The target is a beta/gamma crystallin "Greek key" domain-containing protein from the bacterium Solitalea koreensis; the sequence shown may be only one domain of it.

Target sequence: MIDNHLPGKYITVYDKCNYSGKQFNLKPGVYGQSQFNSTMYKKVSSIKIPPGFIVKVFTGDDFNGTTAIYTKSVACLDSVFNNNIGSVIIEQVGSRPVGSH

The binder is an antibody Fv, a heavy-chain variable domain (HC) paired with a light-chain variable domain (LC). Residues are numbered sequentially along each chain, not by an antibody scheme.

Starting binder, HC then LC: VH: QVQLVQSGAEVKKPGASVKVSCKASGYDFTRYLISWVRQAPGQGIEWMGWINAKYGLKNYAQKVQGRVTMTTDRSTSTAYMDLRSLRSDDTAVYYCARDYNFLSLSLDDLDGGDVWGQGTTVTVSS VL: DVVMTQSPLSLPVTLGQPASISCRSSQSPHRYTVDNYFNWFQQRPGQSPRRLIYKAYNRSSGVPDRFSGSGSGTDFTLKISRVEAEDVGFYYCMQFRDTRSTFGGGTKVEIK

Computed backbone of the complex, before any changes:
Amino acid sequence: MIDNHLPGKYITVYDKCNYSGKQFNLKPGVYGQSQFNSTMYKKVSSIKIPPGFIVKVFTGDDFNGTTAIYTKSVACLDSVFNNNIGSVIIEQVGSRPVGSH
Amino acid sequence: QVQLVQSGAEVKKPGASVKVSCKASGYDFTRYLISWVRQAPGQGIEWMGWINAKYGLKNYAQKVQGRVTMTTDRSTSTAYMDLRSLRSDDTAVYYCARDYNFLSLSLDDLDGGDVWGQGTTVTVSS
Amino acid sequence: DVVMTQSPLSLPVTLGQPASISCRSSQSPHRYTVDNYFNWFQQRPGQSPRRLIYKAYNRSSGVPDRFSGSGSGTDFTLKISRVEAEDVGFYYCMQFRDTRSTFGGGTKVEIK
């Protein structure tokens, strides 16, 4: 099993909509307030999510508050989450190649 | 046949520590939280904290913060509650319970119901 | 932490009659949480607790339909439409807020 075109190893968060502005890559993991990049804390407006990733965002700092789950890229977060994400859990689930049904 | 089986009763002196185990079977240990509560003789139920086996995330009741450590061992599907610097008012029955996992990334609703251990009596006396 | 106040502390009941247990939380559940949980538990003599009602209104699997939960805001009620002998024991409300739980002090239900 060789995959020379590994799916992205991270998601990318952006401080402006449409995948623009400052960006930061996040590997699968658990990101409370102390683990979250200080320049992106409560500043995220868009998220690029490669296939095979699932992202749970929280408005609170340590997995508290309102939540949403994303499995596809988000060009502009809605008013609840835009500039309001305080913590995140990221998993890379399903290791199928891009285009799996 | 979902089960939680706890370790046996313990008698301890003040200042000692106790570590209670809670072995889970019959379900995917990483899909639920394990919550710990205790009940002093003749008293109500007191929440102590929860732990998530998948990520190792946890939260403790303020009353026991600093004296308690909750851990899991995924290879044995076992949760542990370690309470240190024991006092006589720590005398209680300690329960583990399978709890809803608010940290889940599953898109399915998985309220599979509560399951409780049988309880572990910890007596702290001089 | 949120304080949960149950009443009454002791509830002597006659078999076949209704029973009602109240629980009041010290904080409004107005926060936007993923889970606004208000649960009711039963503990029969010598047994582990058992969840009766979750999310304020929903009976857990295997719980008889004589048990029901109601309420909103800070005030919640557990009702037993017709008390049976097996209902003797302690009843606890519990809330989950900001990833922490708090139980009420308990209500002892006994047959008079």

The site on the target combined a strand surface with neighboring loops. The strands offered greasy side chains, Val30, Ile54, Val55, Phe58, Ile69 and Ile89, with Thr67, the positively charged Lys56 and the negatively charged Glu91 among them. The loops added Phe63, Asn64, Gly65, Thr66 and Val80.

In the starting model, HC did most of the work. In CDR-H2, HC Lys54 formed a salt bridge with target Glu91, HC Tyr55 packed against Val30, Ile89 and Glu91 and hydrogen-bonded to Glu91, and HC Leu57 lay against Val30 and Phe63. In CDR-H3, the backbones of HC Phe102 and HC Ser104 hydrogen-bonded to Lys56. HC Leu103 packed on Phe63 and Ile89, HC Leu105 on Ile54, Lys56, Ile89 and Glu91, and HC Leu107 on Ile69. LC contributed Val34 against Thr67, and Asp98 and Thr99 at Asn64.

All structures and effects described here came from a structure prediction model, and no experiment has confirmed them. Each mutant was compared with the template, meaning the best design up to that point.

**Trial 1: HC R31D and HC S106Y**

This mutant carried two HC substitutions, R31D in CDR-H1 and S106Y in CDR-H3. Together they were expected to weaken binding, by a plain margin, so the template was kept. Residue 31 had no steady target contact before or after. Ser106 had made only glancing contact with target Ile69, whereas Tyr106 packed on Ile54 and Val93. The binder also shifted on the target: LC Asp98 gained a contact with Gly65, while HC Leu107 lost Ile69. The bulk of the new tyrosine may have forced that shift, but the two substitutions were not tested apart.

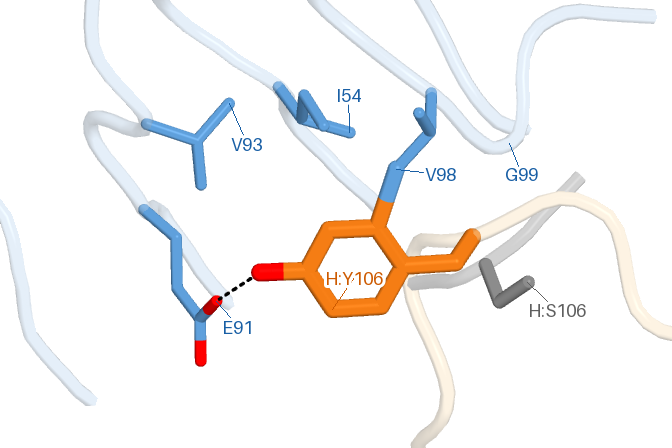
HC S106Y, with the old side chain in gray, the new one in orange and target residues Ile54, Glu91, Val93, Val98 and Gly99 in blue. Each close-up shows one of several predicted models, with close polar atoms joined by dashes; the text follows the consensus of the predictions, so the two can differ.

**Trial 2: HC Y55R**

This mutant changed one CDR-H2 residue, HC Tyr55, to arginine. Grafting Y55R onto the template was predicted to loosen its grip on the target severely, and the template stayed in place. Tyr55 had packed on target Val30, Ile89 and Glu91 and hydrogen-bonded to Glu91. The model could not place Arg55 reliably. Arginine's positive charge might seem a good match for Glu91, so the large loss suggests that charge could not replace an aromatic ring beside Val30 and Ile89.

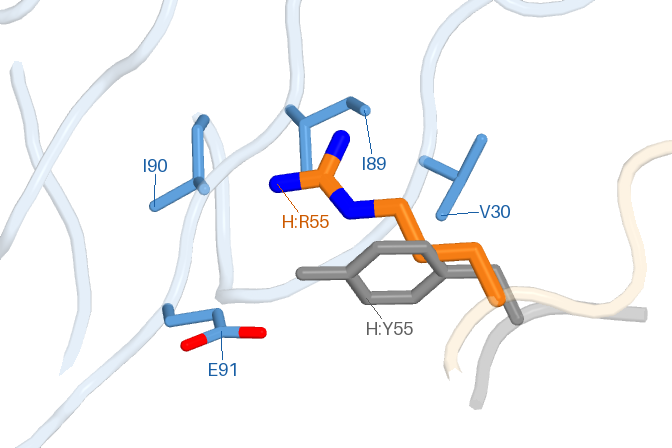
HC Y55R laid onto the earlier design's pose, with target residues Val30, Ile89, Ile90 and Glu91.

**Trial 3: HC L103I**

Here HC Leu103, in CDR-H3, became isoleucine. With L103I, the predicted affinity of the binder for the target fell sharply, and the template was not replaced. Leu103 had packed on target Phe63 and Ile89; no trustworthy position emerged for Ile103. The two side chains have the same atoms and similar greasiness, so the difference probably lay in shape: isoleucine branches closer to the backbone.

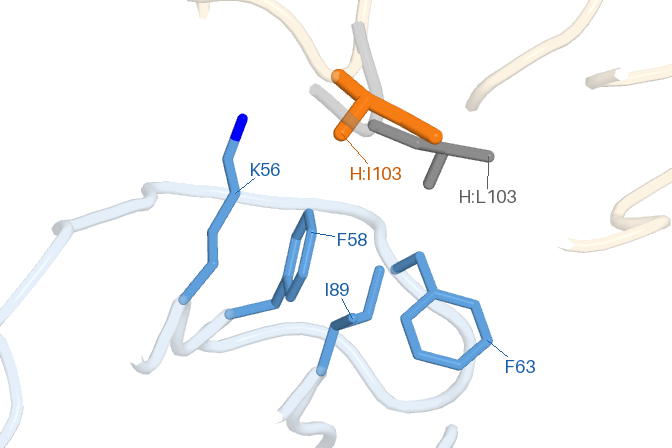
HC L103I laid onto the earlier design's pose, with target residues Lys56, Phe58, Phe63 and Ile89.

**Trial 4: HC S104I and LC V34P**

This mutant paired S104I in CDR-H3 of HC with V34P in CDR-L1 of LC. I'd call the pair a heavy loser for binding the target, as far as the prediction goes, and the template was retained. Ser104 had used its backbone to hydrogen-bond to target Lys56, and LC Val34 had packed on Thr67. Neither replacement was placed with confidence. Isoleucine brought greasy bulk and proline brought rigidity, and either might have disturbed its loop; the trial could not say which mattered more.

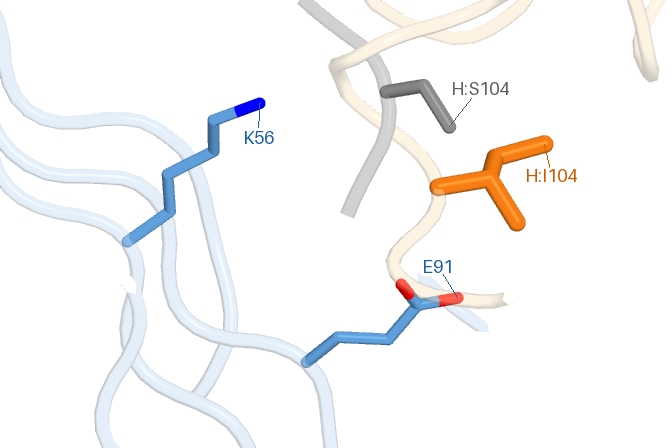
HC S104I, with target residues Lys56 and Glu91.

**Trial 5: HC F102H and HC L105M**

Two CDR-H3 residues of HC changed here, Phe102 to histidine and Leu105 to methionine. The pair was expected to improve binding, by a plain margin, and this mutant became the new template. His102 kept the backbone hydrogen bond to target Lys56 and also packed on Phe63. Met105 kept Leu105's contacts with Ile54, Lys56, Ile89 and Glu91 and added Val55. Methionine's long, flexible side chain may have helped it reach the extra residue. Because the substitutions came together, the gain belongs to the pair.

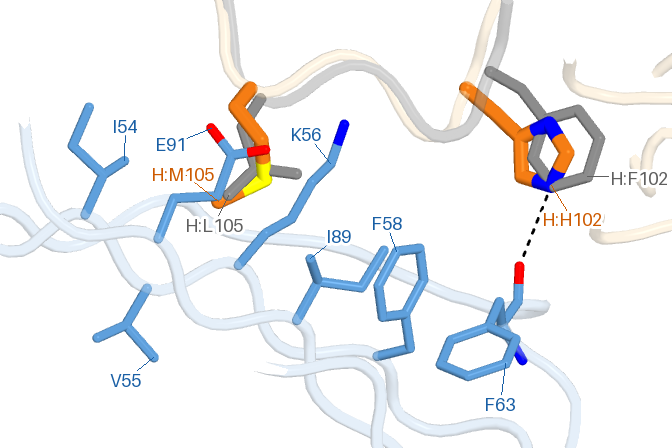
HC L105M and HC F102H, with target residues Ile54, Val55, Lys56, Phe58, Phe63, Ile89 and Glu91.

**Trial 6: HC Y55N and HC S104D**

This mutant joined Y55N in CDR-H2 to S104D in CDR-H3, both in HC. Grafting the two onto the template was predicted to loosen its grip on the target drastically, so neither was carried forward. In the template, Tyr55 packed on target Val30 and Ile89 and hydrogen-bonded to Glu91, while the backbone of Ser104 bonded to Lys56. The model was unsure where either new residue would sit. Asparagine is small and polar, a poor substitute for an aromatic ring against Val30 and Ile89, which may account for part of the loss. The share due to S104D could not be read from this trial.

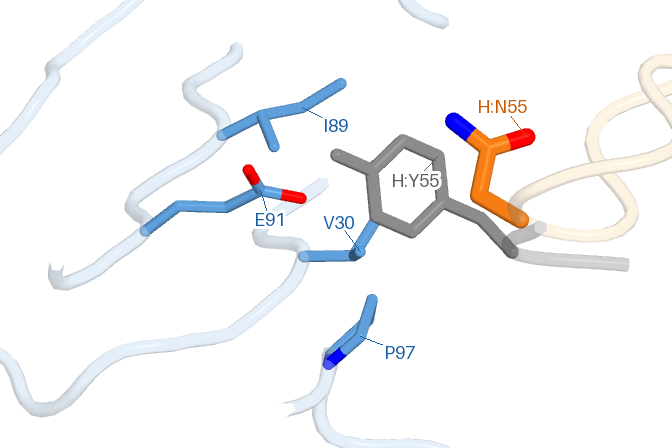
HC Y55N laid onto the earlier design's pose, with target residues Val30, Ile89, Glu91 and Pro97.

**Trial 7: HC Y55I and HC L107S**

HC Tyr55 changed again, this time to isoleucine, alongside L107S in CDR-H3. With Y55I and L107S, the affinity of the binder for the target was predicted to fall steeply, and the template held. Tyr55's packing on target Val30 and Ile89 and its bond to Glu91 were no longer modelled with confidence, nor was the contact of residue 107 with Ile69. Isoleucine is greasy but has no hydroxyl or aromatic ring, so it may have been unable to do both of tyrosine's jobs. L107S may have added to the damage.

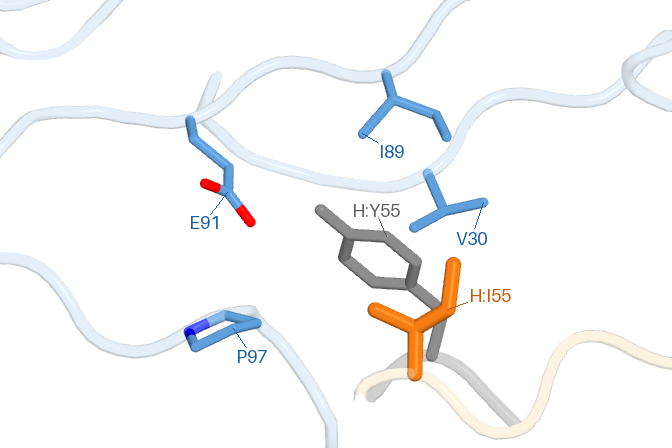
HC Y55I laid onto the earlier design's pose, with target residues Val30, Ile89, Glu91 and Pro97.

**Trial 8: HC Y55H**

This mutant made a single substitution, HC Tyr55 to histidine. I'd call Y55H a serious loser for binding the target, on the model's prediction, and the template was unchanged. Tyrosine's packing on target Val30 and Ile89 and its hydrogen bond to Glu91 gave way to a residue with no dependable placement. Histidine is aromatic and can hydrogen-bond, but it is smaller and more polar than tyrosine, which probably suited this greasy patch less well.

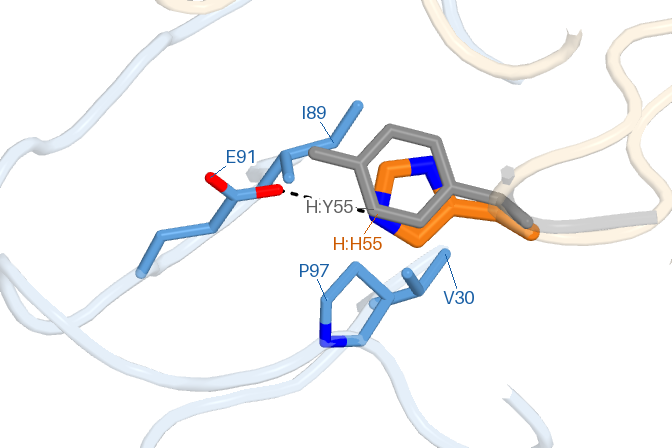
HC Y55H, with target residues Val30, Ile89, Glu91 and Pro97.

**Trial 9: HC K54I and HC N59Q**

Both substitutions lay in CDR-H2 of HC: Lys54 became isoleucine and Asn59 became glutamine. Together they were expected to weaken binding greatly, and the template was kept. Lys54 had formed a salt bridge with target Glu91 and packed on Pro97, while Asn59 had no steady contact. Neither new side chain could be positioned reliably. Isoleucine has no charge to pair with Glu91, a likely contributor to the loss, though N59Q was not tested separately.

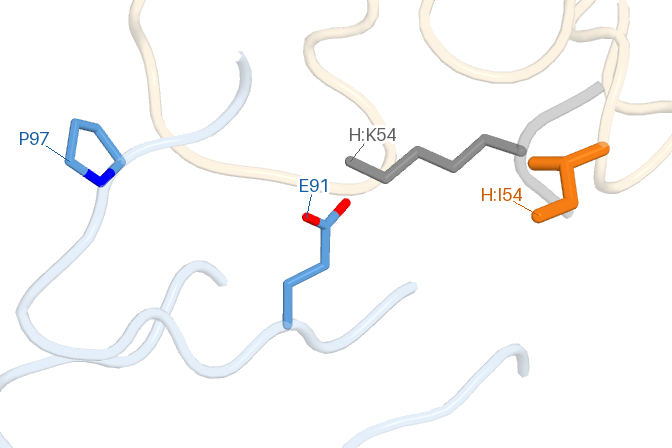
HC K54I, with target residues Glu91 and Pro97.

**Trial 10: LC Y37S and LC T99N**

This mutant changed LC only, with Y37S in CDR-L1 and T99N in CDR-L3. Grafting both onto the template was predicted to loosen its grip on the target by a plain margin, so they were dropped. Residue 37 had no steady target contact in either model. Thr99 had hydrogen-bonded to target Asn64. Asn99 packed on Asn64, bonded to it through its own backbone, and used its side chain to bond to the backbone of Asp62. The new residue thus gained contacts while the prediction worsened, and the contacts do not explain why.

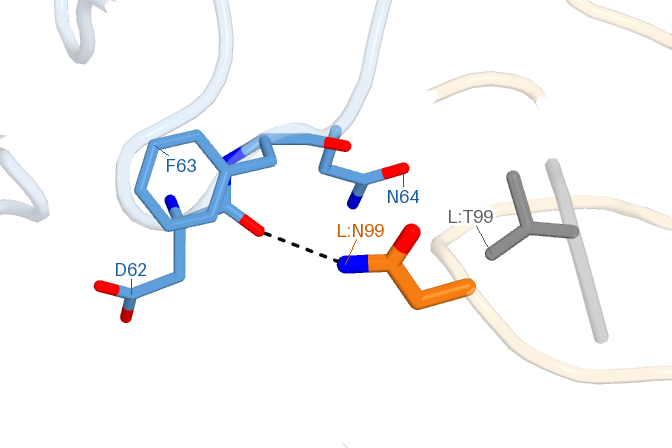
LC T99N, with target residues Asp62, Phe63 and Asn64.

**Trial 11: HC S104D and LC Y32Q**

S104D returned in HC CDR-H3, now with Y32Q in CDR-L1 of LC. With this pair, the predicted affinity of the binder for the target stayed about where it was, and the template was not replaced. Asp104 kept the backbone hydrogen bond to target Lys56, and LC residue 32 made only a fleeting contact with Thr66 before and after. HC Met105 lost its contact with Val55. Since the bond to Lys56 came from the backbone, the side chain at 104 may have had some freedom. That makes S104D a less likely main cause of the loss in trial 6, although its partner there was different.

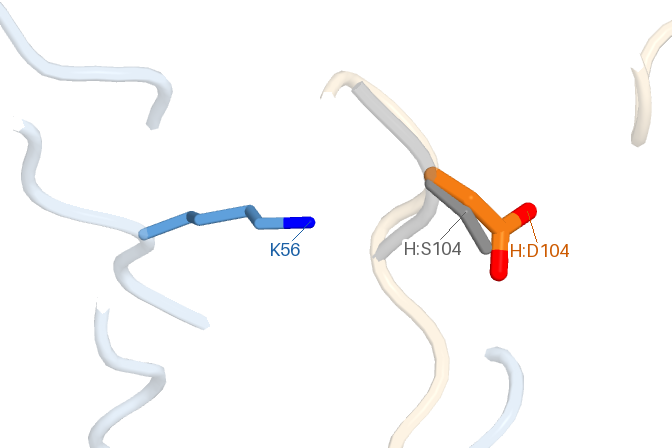
HC S104D, with target residue Lys56.

**Trial 12: HC H102P**

This mutant replaced HC His102, in CDR-H3, with proline. I'd call H102P a bad loser for binding the target, by the model's reckoning, and the template kept its histidine. Pro102 still made the backbone hydrogen bond to target Lys56 but lost the packing on Phe63. The original Phe102 had also lacked that packing, so its loss alone probably did not cause so large a drop. Proline's rigidity, which may have strained the loop, is a plausible further cause.

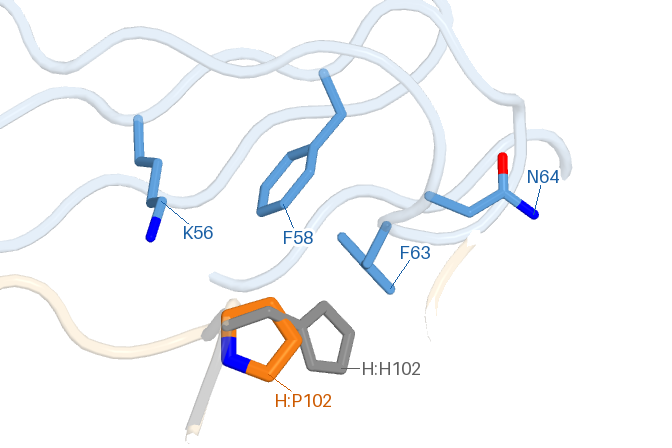
HC H102P, with target residues Lys56, Phe58, Phe63 and Asn64.

**Trial 13: HC L103V**

HC Leu103 was changed a second time, now to valine. L103V was expected to weaken binding severely, and the template was left alone. Leu103's packing on target Phe63 and Ile89 was replaced by a side chain the model could not settle. Valine is shorter than leucine and, like isoleucine, branches next to the backbone, so it probably filled this space poorly.

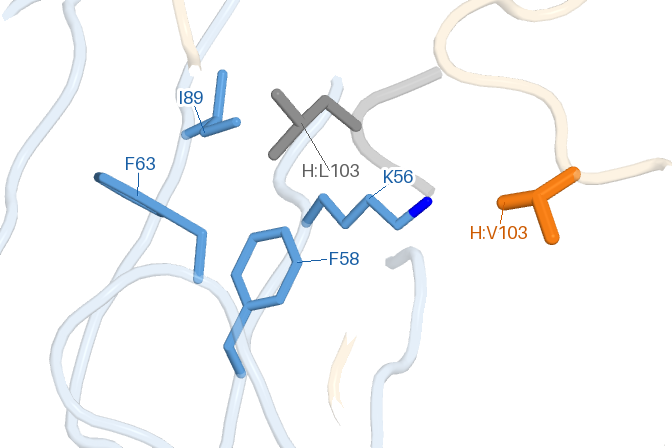
HC L103V laid onto the earlier design's pose, with target residues Lys56, Phe58, Phe63 and Ile89.

**Trial 14: HC M105I**

Here HC Met105, in CDR-H3, became isoleucine. Grafting M105I onto the template was predicted to loosen its grip on the target heavily, so methionine remained. Ile105 still packed on target Ile54, Ile89 and Glu91 but lost Val55 and Lys56. Isoleucine is shorter and stiffer than methionine, which may explain its reduced reach.

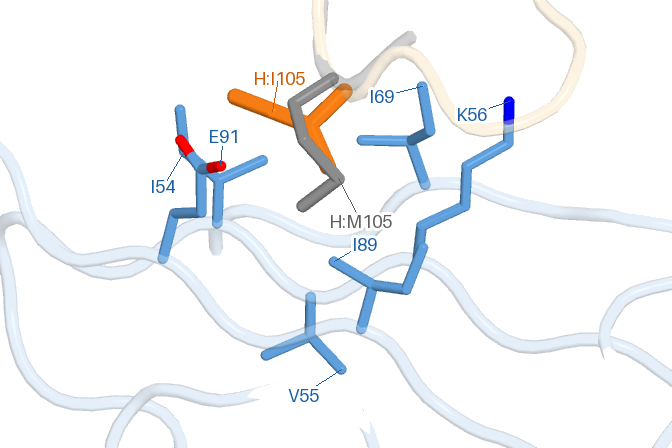
HC M105I, with target residues Ile54, Val55, Lys56, Ile69, Ile89 and Glu91.

**Trial 15: HC L107A**

This mutant trimmed HC Leu107, near the end of the CDR-H3 contacts, to alanine. With L107A, the affinity of the binder for the target was predicted to stay about where it was, and the template kept its leucine. Leu107 had packed on target Ile69, while the much smaller Ala107 had no steady contact. The packing on Ile69 therefore seems to have contributed little.

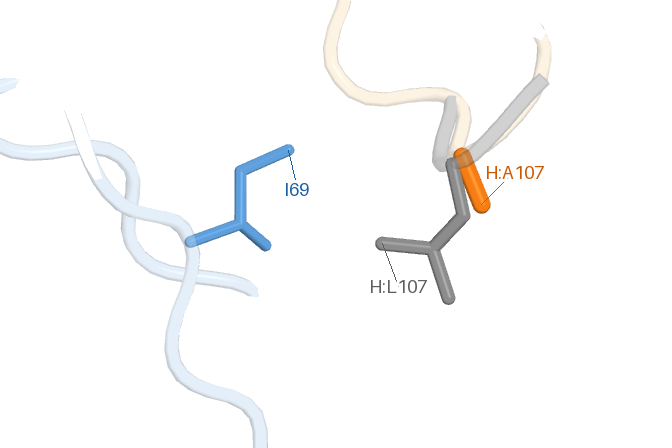
HC L107A, with target residue Ile69.

**Trial 16: LC Y32R**

This mutant changed LC Tyr32, in CDR-L1, to arginine. I'd call Y32R a winner for binding the target, by a plain predicted margin, and it became the new template. Tyr32 had only brushed target Thr66, and Arg32 only brushed Val80. Its neighbor, LC Arg31, gained packing on Gly65. The substitution may have helped indirectly by resettling the loop, but such modest contacts do not fully explain the gain.

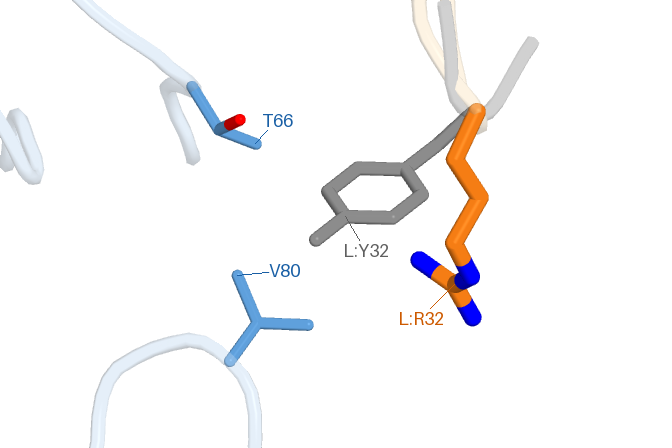
LC Y32R, with target residues Thr66 and Val80.

**Trial 17: HC K54Y and LC R31F**

The two substitutions were K54Y in CDR-H2 of HC and R31F in CDR-L1 of LC. Together they were expected to weaken binding greatly, and the template stood. Lys54 had formed a salt bridge with target Glu91; Tyr54 packed on Pro97 instead. LC Arg31 had packed on Gly65, while Phe31 packed on Thr66. HC Leu103 also gained a contact with Phe58. These new contacts did not offset the loss, which probably owed something to the missing charge pair with Glu91, though R31F may have contributed.

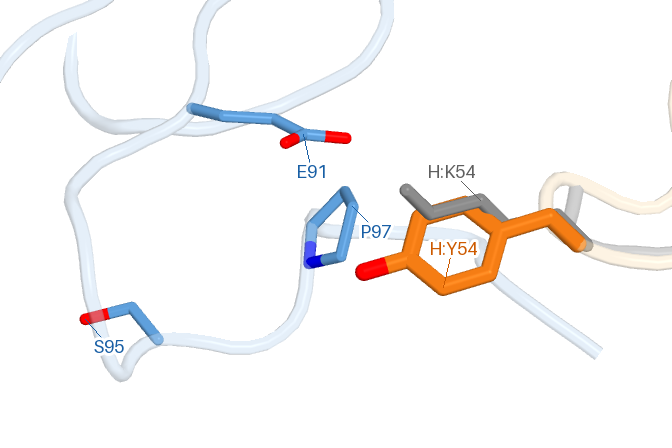
HC K54Y, with target residues Glu91, Ser95 and Pro97.

**The final design**

The best design overall was the mutant from trial 16, which carried F102H and L105M in HC and Y32R in LC. It was predicted to bind far better than the starting design.

Final binder, HC then LC: VH: QVQLVQSGAEVKKPGASVKVSCKASGYDFTRYLISWVRQAPGQGIEWMGWINAKYGLKNYAQKVQGRVTMTTDRSTSTAYMDLRSLRSDDTAVYYCARDYNHLSMSLDDLDGGDVWGQGTTVTVSS VL: DVVMTQSPLSLPVTLGQPASISCRSSQSPHRRTVDNYFNWFQQRPGQSPRRLIYKAYNRSSGVPDRFSGSGSGTDFTLKISRVEAEDVGFYYCMQFRDTRSTFGGGTKVEIK

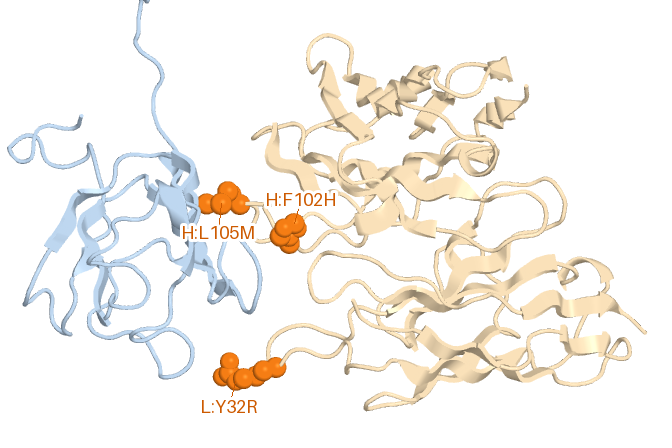
The whole final complex, with the target in pale blue, the binder in pale orange and the side chains that differ from the start as orange spheres.

**What this target wants from a binder**

The predictions favored a binder that reads this site mainly through CDR-H2 and CDR-H3 of HC. At HC 55 they favored tyrosine, which packed on target Val30 and Ile89 and hydrogen-bonded to Glu91. Arginine and histidine each failed there alone, and asparagine and isoleucine failed alongside other substitutions. At HC 54 they favored a positive charge facing Glu91; both uncharged replacements did badly, though each had a partner that may share the blame.

In CDR-H3, HC 103 called for leucine against Phe63 and Ile89, and the branched isoleucine and valine are best avoided. HC 105 suited a long, flexible, greasy side chain across Ile54, Val55, Lys56 and Ile89: methionine served well, while isoleucine cost a great deal. At HC 102, histidine came in with the improved pair, and proline is one to avoid.

Other positions seemed more forgiving. HC 104 met Lys56 through its backbone, and aspartate appeared tolerable there; isoleucine remains doubtful, having been tried only with LC V34P. HC 107 could shrink to alanine at little predicted cost. In LC, arginine at 32 was favored for reasons the contacts leave partly open, and the setback from changing 37 and 99 together warns that added contacts do not guarantee a better prediction.